The target was chloroplast outer envelope pore protein 21A from flowering plants (Mesangiospermae). The site lay mostly on β-strands rich in lysine and arginine, with adjoining loops and a short helical segment.

Target sequence: METSLRYATNSRSLKIHAKEKFPVNSKTRLQLHGELDTGAGVPSYFCAMIRYFFHEASTNLGVGLHYDKREKLRCLVRGKKKFPVITDEVVTFNIKGRCDFDQDLVQRNAKGAAEFDWNIWKFQKDQDLRLRIGYEMFEKVPYMQIRENNWTFNTNLKGKWNVRYDL

The binder was a 119-residue nanobody with the starting sequence: QVQLQESGGGLVQAGGSLRLSCAASGFTFKEFIMGWYRQAPGKEREFVAAIASNGSADYADSVKGRFTISRDNAKNTVYLQMNSLKPEDTAVYYCAAEGDDDDDDIDFWGQGTQVTVSS

Structure prediction before any mutation:
């Protein structure tokens, strides 16, 4: 089980996130996600997803169910494709998307993004750095991520940010 | 910090064998699909093999029956046994850990080890 502490500008409480991954085979993985709001003392959401990996194409697809108290049950579909930009794989370009559907199969949300990842691990012996810059096409907003070891910081140009610490 | 260190590369005659190793640290090894990729001069990096923590494996068509991927979850190590090597197997071989598909989706890559197969 992977656990993390999370804090975001759209909430004023610390969240505890847990993720568990169950390999079915080398191409298929079941993932479970849950989040607890420590301020309210109740679960924020629960998500179960099956992911399929096309290793030769550097592509993965996922289908899943997401539940929270406000929006109730949603079905989701997502995908991501990675392209190497530099021959040594230090920089990659990613295209990713996600669609959420309600119980009547009406599309309730869509996200699509293009992003660049710079992987600068081993910059120093004790430091692992990752930089990501992207553009989310539906909200039309640039975003950025910086990761240093267990810390991850995300931000966008609409003033939203979050911080994550992997336990 | 995340580290993937490959070893076991070298020069070998066609028809020979090599065993590559990749030592991993800094992440929960058993929750990642581990893999090997290779890149020959002037070509794009290509998939070779992948293995889940339960031992289920998948291979590129070009290496099926000749290469065997394995992992030792207690030692955080993944292996590639390469038999019946051909000159076209000459490449830099990279160890990889497939990350999450969240906004924090991060793949980890090793530095690579050279394998050269002489005719």
């Amino acid at each position: 089980m992977e656990t993390s502490l999370r804090y975001a500008t759209n909430s004023r409480s610390l969240k505890i996130h847990a993720k568990e991954k169950f390999p079915v085979n080398s191409k298929t993985r079941l993932q479970l996600h849950g989040e607890l709001d420590t301020g309210a003392g109740v679960p924020s959401y629960f998500c179960a997803m099956i992911r399929y990996f096309f290793h030769e194409a550097s592509t993965n697809l996922g289908v899943g169910l997401h539940y929270d108290k406000r929006e109730k049950l949603r079905c989701l579909v997502r995908g991501k494709k990675k392209f190497p930009v530099i021959t040594d794989e230090v920089v990659t370009f990613n295209i990713k998307g996600r669609c959420d559907f309600d119980q009547d199969l009406v599309q309730r949300n869509a996200k699509g993004a293009a992003e660049f990842d710079w992987n600068i691990w081993k910059f120093q012996k004790d430091q692992d750095l990752r930089l990501r810059i992207g553009y989310e096409m539906f909200e039309k907003v640039p975003y950025m991520q910086i990761r240093e070891n267990n810390w991850t910081f995300n931000t966008n140009l609409k003033g939203k940010w979050n911080v994550r610490y992997d336990l | 910090q995340v580290q993937l260190q490959e070893s076991g590369g070298g020069l070998v005659q066609a028809g020979g064998s090599l065993r590559l190793s990749c030592a991993a640290s800094g992440f929960t090894f058993k929750e990642f699909i581990m893999g090997w990729y290779r890149q020959a001069p002037g070509k794009e990096r290509e998939f070779v093999a992948a293995i889940a923590s339960n031992g289920s494996a998948d291979y590129a068509d070009s290496v099926k029956g000749r290469f065997t991927i394995s992992r030792d979850n207690a030692k955080n190590t993944v292996y590639l046994q390469m038999n019946s090597l051909k000159p076209e197997d000459t490449a830099v071989y990279y160890c990889a850990a497939e990350g999450d598909d969240d906004d924090d989706d991060i793949d980890f890559w090793g530095q690579g080890t050279q394998v050269t197969v002489s005719s």

All complexes were modelled, and the binding outcomes drawn from them were predictions, not measurements. Residues were numbered sequentially along each chain rather than by an antibody scheme. Each candidate was made from, and compared with, the best design so far, termed the reference.

## Candidate 1: Ile106 to Glu

Ile106, in the binder's third complementarity-determining region (CDR3), rested against target Arg130 and Arg147. Changing it to Glu left predicted binding about the same, and the starting design remained the reference. Glu106 formed no salt bridge with either arginine and lay near the like-charged target Asp117, while binder Asp104 lost its salt bridge to target Arg164. These contacts did not explain why the edit was tolerated.

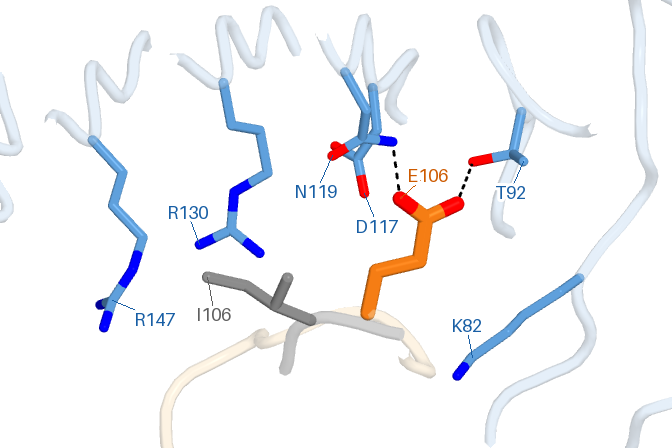
Binder Ile106 (gray) to Glu (orange), with target residues including Asp117, Arg130 and Arg147 in blue. These views use one predicted model apiece and draw its polar contacts as dashes; a bond that most other predictions lack is treated as absent in the text.

## Candidate 2: Phe108 to Tyr

Binder Phe108, at the end of CDR3, lay against target Trp121, and the edit to Tyr added a hydroxyl to its ring. The modelled interaction was essentially unchanged, so Phe was kept. Tyr108 had no persistent target contact, suggesting that the aromatic pairing contributed little in this design.

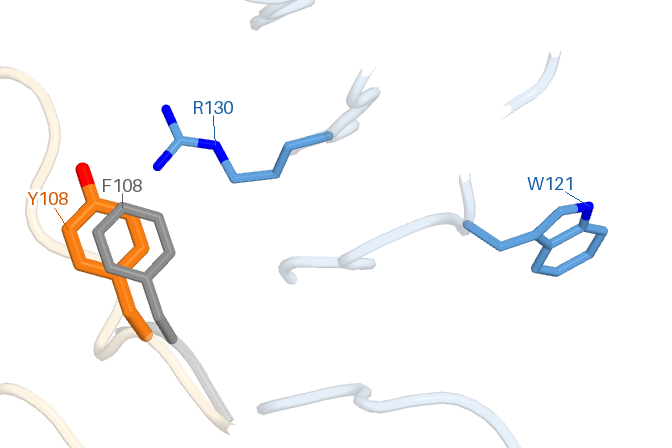
Binder Phe108 to Tyr, with target Trp121 and Arg130.

## Candidate 3: Glu98 to Leu

In CDR3, Glu98 contacted target Phe53 and hydrogen-bonded to target His55. With Leu in its place, predicted binding was stronger, and this candidate became the reference. Leu98 exchanged those contacts for a backbone hydrogen bond to target Arg29. Because that bond did not involve the side chain, the benefit may have come from a shift of the loop or from removing a charge that was costly to shield from water.

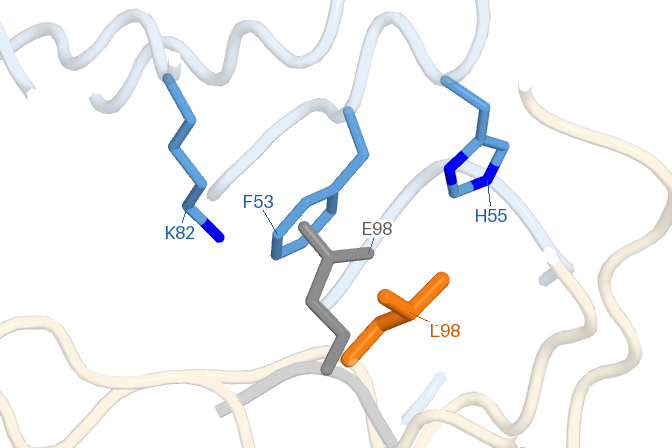
Binder Glu98 to Leu, with target Phe53, His55 and Lys82.

## Candidate 4: Ala50 to Lys

The small CDR2 residue Ala50, which sat against target His55, was replaced by Lys. The modelled interaction became much weaker, and the edit was dropped. The binder could no longer be placed reliably on the target, so no new contacts could be assigned. A long, positive side chain plausibly did not fit where a methyl group had.

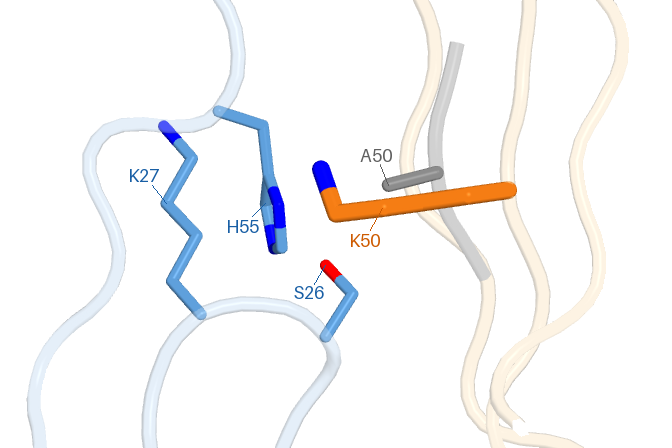
Binder Ala50 to Lys, with target Ser26, Lys27 and His55.

## Candidate 5: Ser53 to Ile

Ser53 in CDR2 only grazed target Pro23. The edit to Ile made little difference to predicted binding, and the reference stood. Ile53 made equally marginal contact, so its added hydrophobic surface apparently went unused. Binder Asp103 lost a salt bridge to target Arg6 without evident cost.

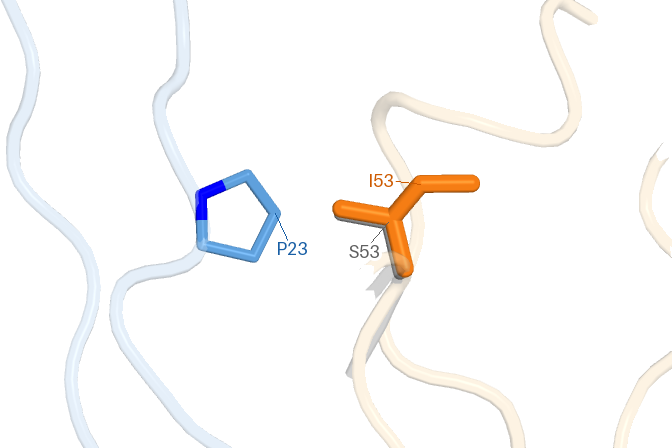
Binder Ser53 to Ile, with target Pro23.

## Candidate 6: Phe32 to His

In CDR1, Phe32 made slight contact with target Glu2 and Lys21. Predicted binding was weaker with His, which was not adopted. His32 found no lasting partner, so the smaller ring may have given up weak contact without supplying a polar interaction. The bridge from binder Asp103 to target Arg6 also disappeared, although candidate 5 had tolerated that loss.

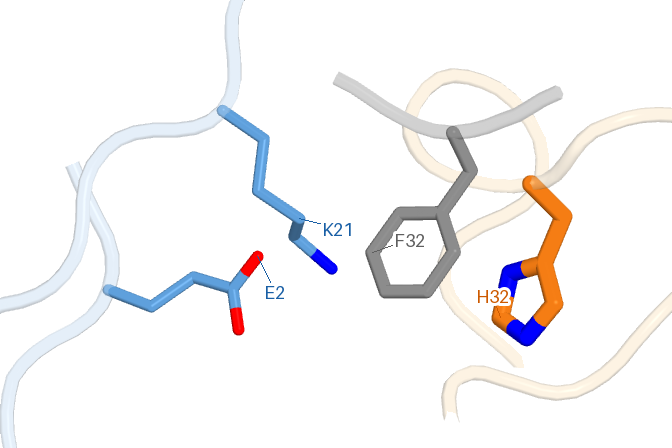
Binder Phe32 to His, with target Glu2 and Lys21.

## Candidate 7: Ala57 to Pro

Ala57, a CDR2 residue that brushed target Ser26, was changed to Pro. This weakened the modelled interaction, and Ala was retained. Pro57 made the same faint contact, but packing shifted elsewhere: binder Ala52 moved from target Asn25 to Ser26, binder Ile33 moved from target Ser26 to His55, and binder Glu31 lost its packing against target Lys21. Proline's constrained backbone may have disturbed the seating of both CDR1 and CDR2.

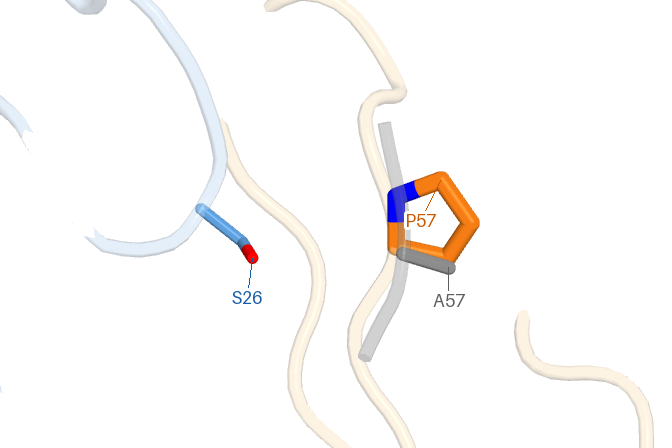
Binder Ala57 to Pro, with target Ser26.

## Candidate 8: Phe32 to Glu

Binder Phe32, still in light contact with target Glu2 and Lys21, was here replaced by Glu. Predicted binding was much stronger, and the edit joined Leu98 in the reference. Glu32 formed salt bridges with target Lys21 and Arg29. Hydrogen bonds also appeared from binder Gln1 to target Asp126 and Asn149, and from the backbone of binder Thr28 to target Glu2. Pairing with the basic residues, which neither Phe nor His could offer, probably outweighed repulsion from target Glu2.

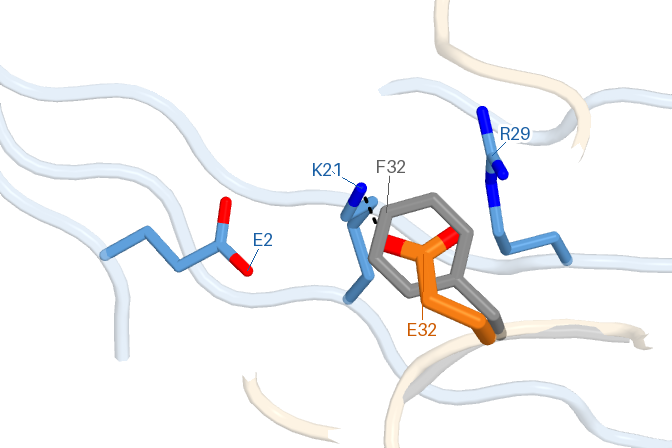
Binder Phe32 to Glu, with target Glu2, Lys21 and Arg29.

## Candidate 9: Asp100 to Tyr

Asp100 in CDR3 lay at the edge of contact with target Arg29, Gln31 and Arg51. When it became Tyr, the modelled interaction got weaker, and the reference was kept. Tyr100 made a backbone hydrogen bond to target Lys21. Some contacts formed elsewhere, but binder Gln1 and Thr28 lost their hydrogen bonds to target Asn149 and Glu2, respectively. A bulky neutral ring probably suited these basic surroundings less well than a small acid and shifted the binder.

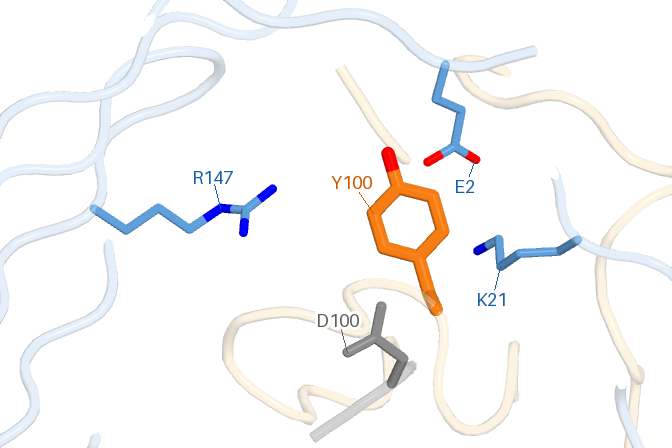
Binder Asp100 to Tyr, with the previous binder superimposed on the new pose and target Glu2, Lys21 and Arg147 shown.

## Candidate 10: Thr28 to Arg

Thr28 in CDR1, whose backbone hydrogen-bonded to target Glu2, was changed to Arg. Much weaker predicted binding followed, and the edit was set aside. Arg28 lay against target Glu2 but neither kept the hydrogen bond nor formed a salt bridge. In the binder framework, Arg45 left target Pro84 and Thr92 for Glu89. The long side chain may have displaced the binder, at a cost that new CDR3 salt bridges did not offset.

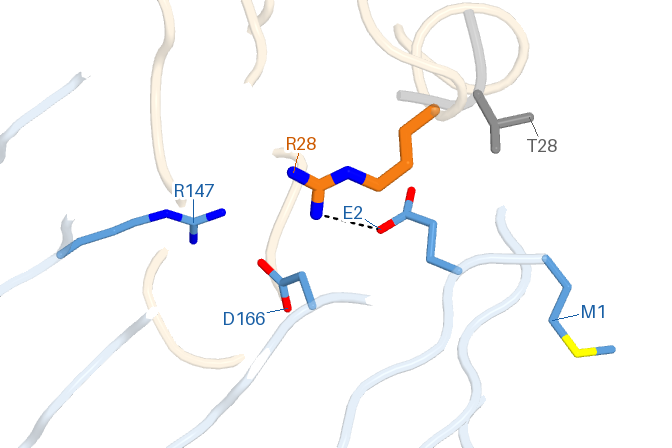
Binder Thr28 to Arg, with target Met1, Glu2, Arg147 and Asp166.

## Candidate 11: Phe27 to His

Phe27, also in CDR1, scarcely reached target Glu2. Replacing it with His made the modelled interaction much weaker, so Phe stayed. His27 only skimmed target Glu2 and Leu167. Binder Gln1 lost its contacts with target Asp126 and Asn149, although binder Asp105 gained bonds to target Arg51 and Lys80. Phe at this position often supports the CDR1 fold in nanobodies, so the effect may have been indirect.

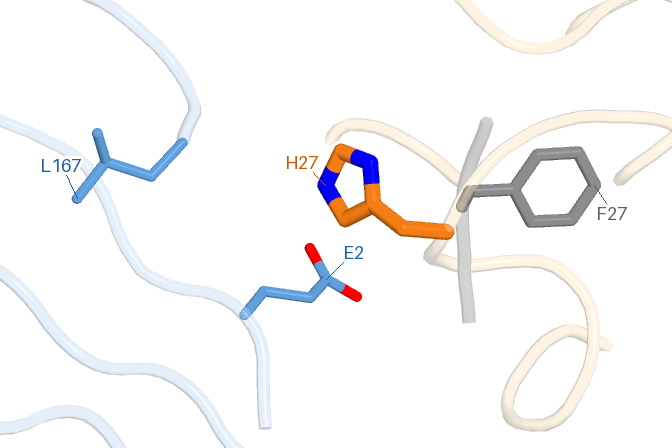
Binder Phe27 to His, with target Glu2 and Leu167.

## Candidate 12: Asp103 to Trp

Asp103 in CDR3 had no stable target contact in the current reference and was replaced by Trp. Predicted binding was stronger, and this candidate, retaining Glu32 and Leu98, became the reference. Trp103 lay against target Lys96, Gly97, Arg98 and Lys111, with a backbone hydrogen bond to Lys96. The indole probably suited the space beside the glycine and the hydrocarbon stems of the basic side chains. Other CDR3 contacts also changed: binder Asp100 took over the salt bridge to target Lys80 from binder Asp105, and binder Leu98 lost its bond to target Arg29.

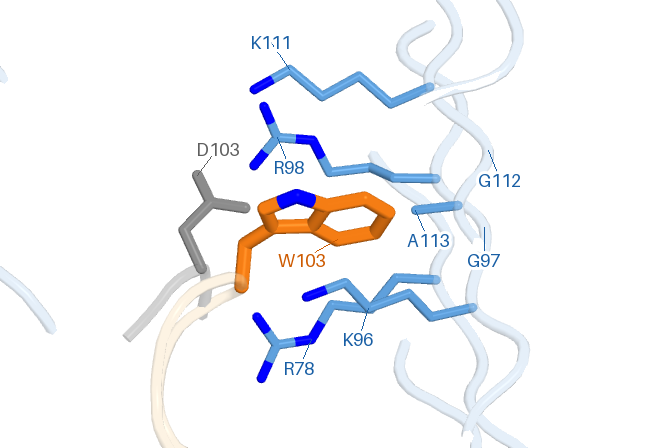
Binder Asp103 to Trp, with target residues including Lys96, Gly97, Arg98 and Lys111.

## Candidate 13: Asp102 to Asn

In CDR3, Asp102 formed salt bridges with target Arg6 and Arg164 and a hydrogen bond with target His33. Its neutral counterpart Asn gave a modelled interaction of similar strength and was not carried forward. Asn102 kept only the hydrogen bond, which suggested that the salt bridges offered little net benefit.

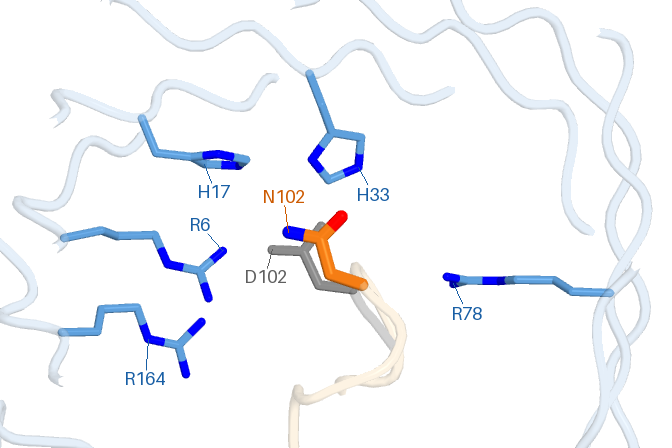
Binder Asp102 to Asn, with target residues including Arg6, His33 and Arg164.

## Candidate 14: Ile51 to Val

Ile51 in CDR2, in glancing contact with target Ser26, was shortened to Val. Predicted binding hardly changed, and the reference remained. Val51 made no consistent target contact, in keeping with a minor role at the interface.

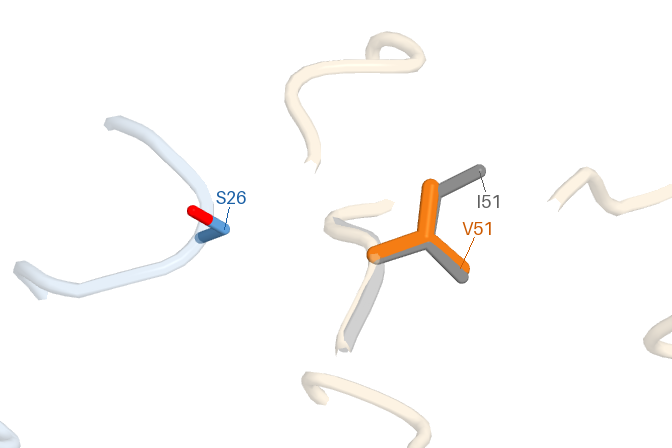
Binder Ile51 to Val, with target Ser26.

## Candidate 15: Asp105 to Leu

Asp105 in CDR3 formed salt bridges with target Lys19 and Arg164, and its backbone hydrogen-bonded to target Arg132. With Leu, the modelled interaction became much weaker, and the edit was rejected. Leu105 kept the backbone bond and lay against target Thr152 and Arg164, but the salt bridges were gone. Binder Asp100 gained a bridge to target Lys19 while losing hydrogen bonds to target Arg51 and Asn60. Hydrophobic contact apparently could not replace a charge that may also have organized the loop.

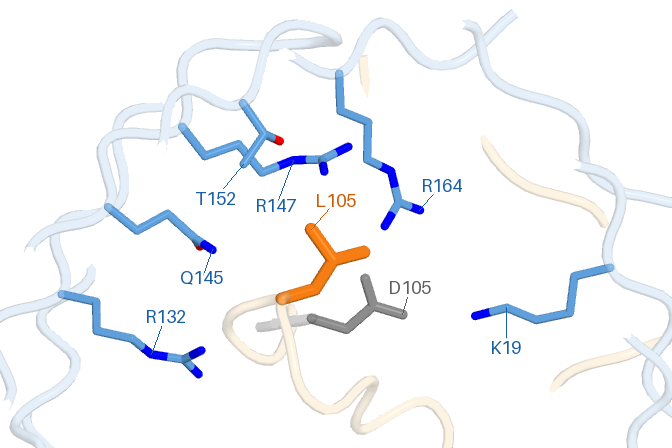
Binder Asp105 to Leu, with target residues including Lys19, Arg132, Thr152 and Arg164.

## Final design and target preferences

Candidate 12 was the best overall, combining Phe32 to Glu, Glu98 to Leu and Asp103 to Trp. Its interface was modelled with confidence, and its predicted binding was much stronger than that of the starting design.

Final sequence: QVQLQESGGGLVQAGGSLRLSCAASGFTFKEEIMGWYRQAPGKEREFVAAIASNGSADYADSVKGRFTISRDNAKNTVYLQMNSLKPEDTAVYYCAALGDDDWDDIDFWGQGTQVTVSS

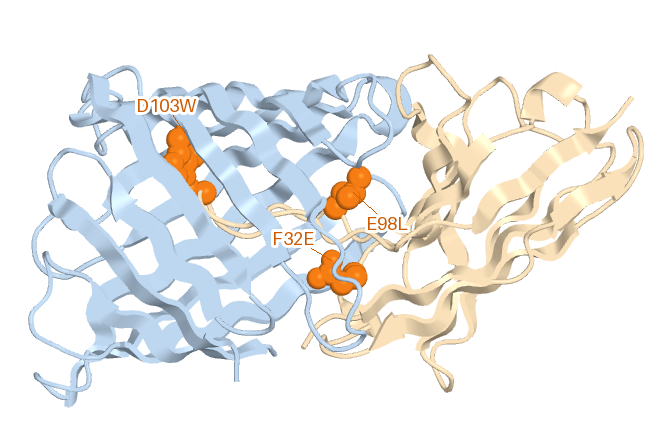
The final complex, with the target in pale blue, the binder in pale orange and side chains that differ from the start as orange spheres.

The predictions favored acidic binder residues at particular points on this basic surface: Glu32 facing target Lys21 and Arg29, Asp105 facing target Lys19 and Arg164, and Asp100, which in the final design paired with target Lys80 and Lys82. Negative charge was not needed throughout CDR3. Leu was preferred to Glu at binder position 98, Asn served as well as Asp at 102, and a large aromatic side chain was preferred at 103, against target Lys96 to Arg98.

The models also favored keeping binder Phe27 and Thr28 in CDR1 and a small residue at binder position 50, against target His55. The edits tried at binder positions 51, 53, 106 and 108 were tolerated without gain. The binder residues most to be avoided were His27, Arg28, Lys50 and Leu105, followed by His32, Pro57 and Tyr100.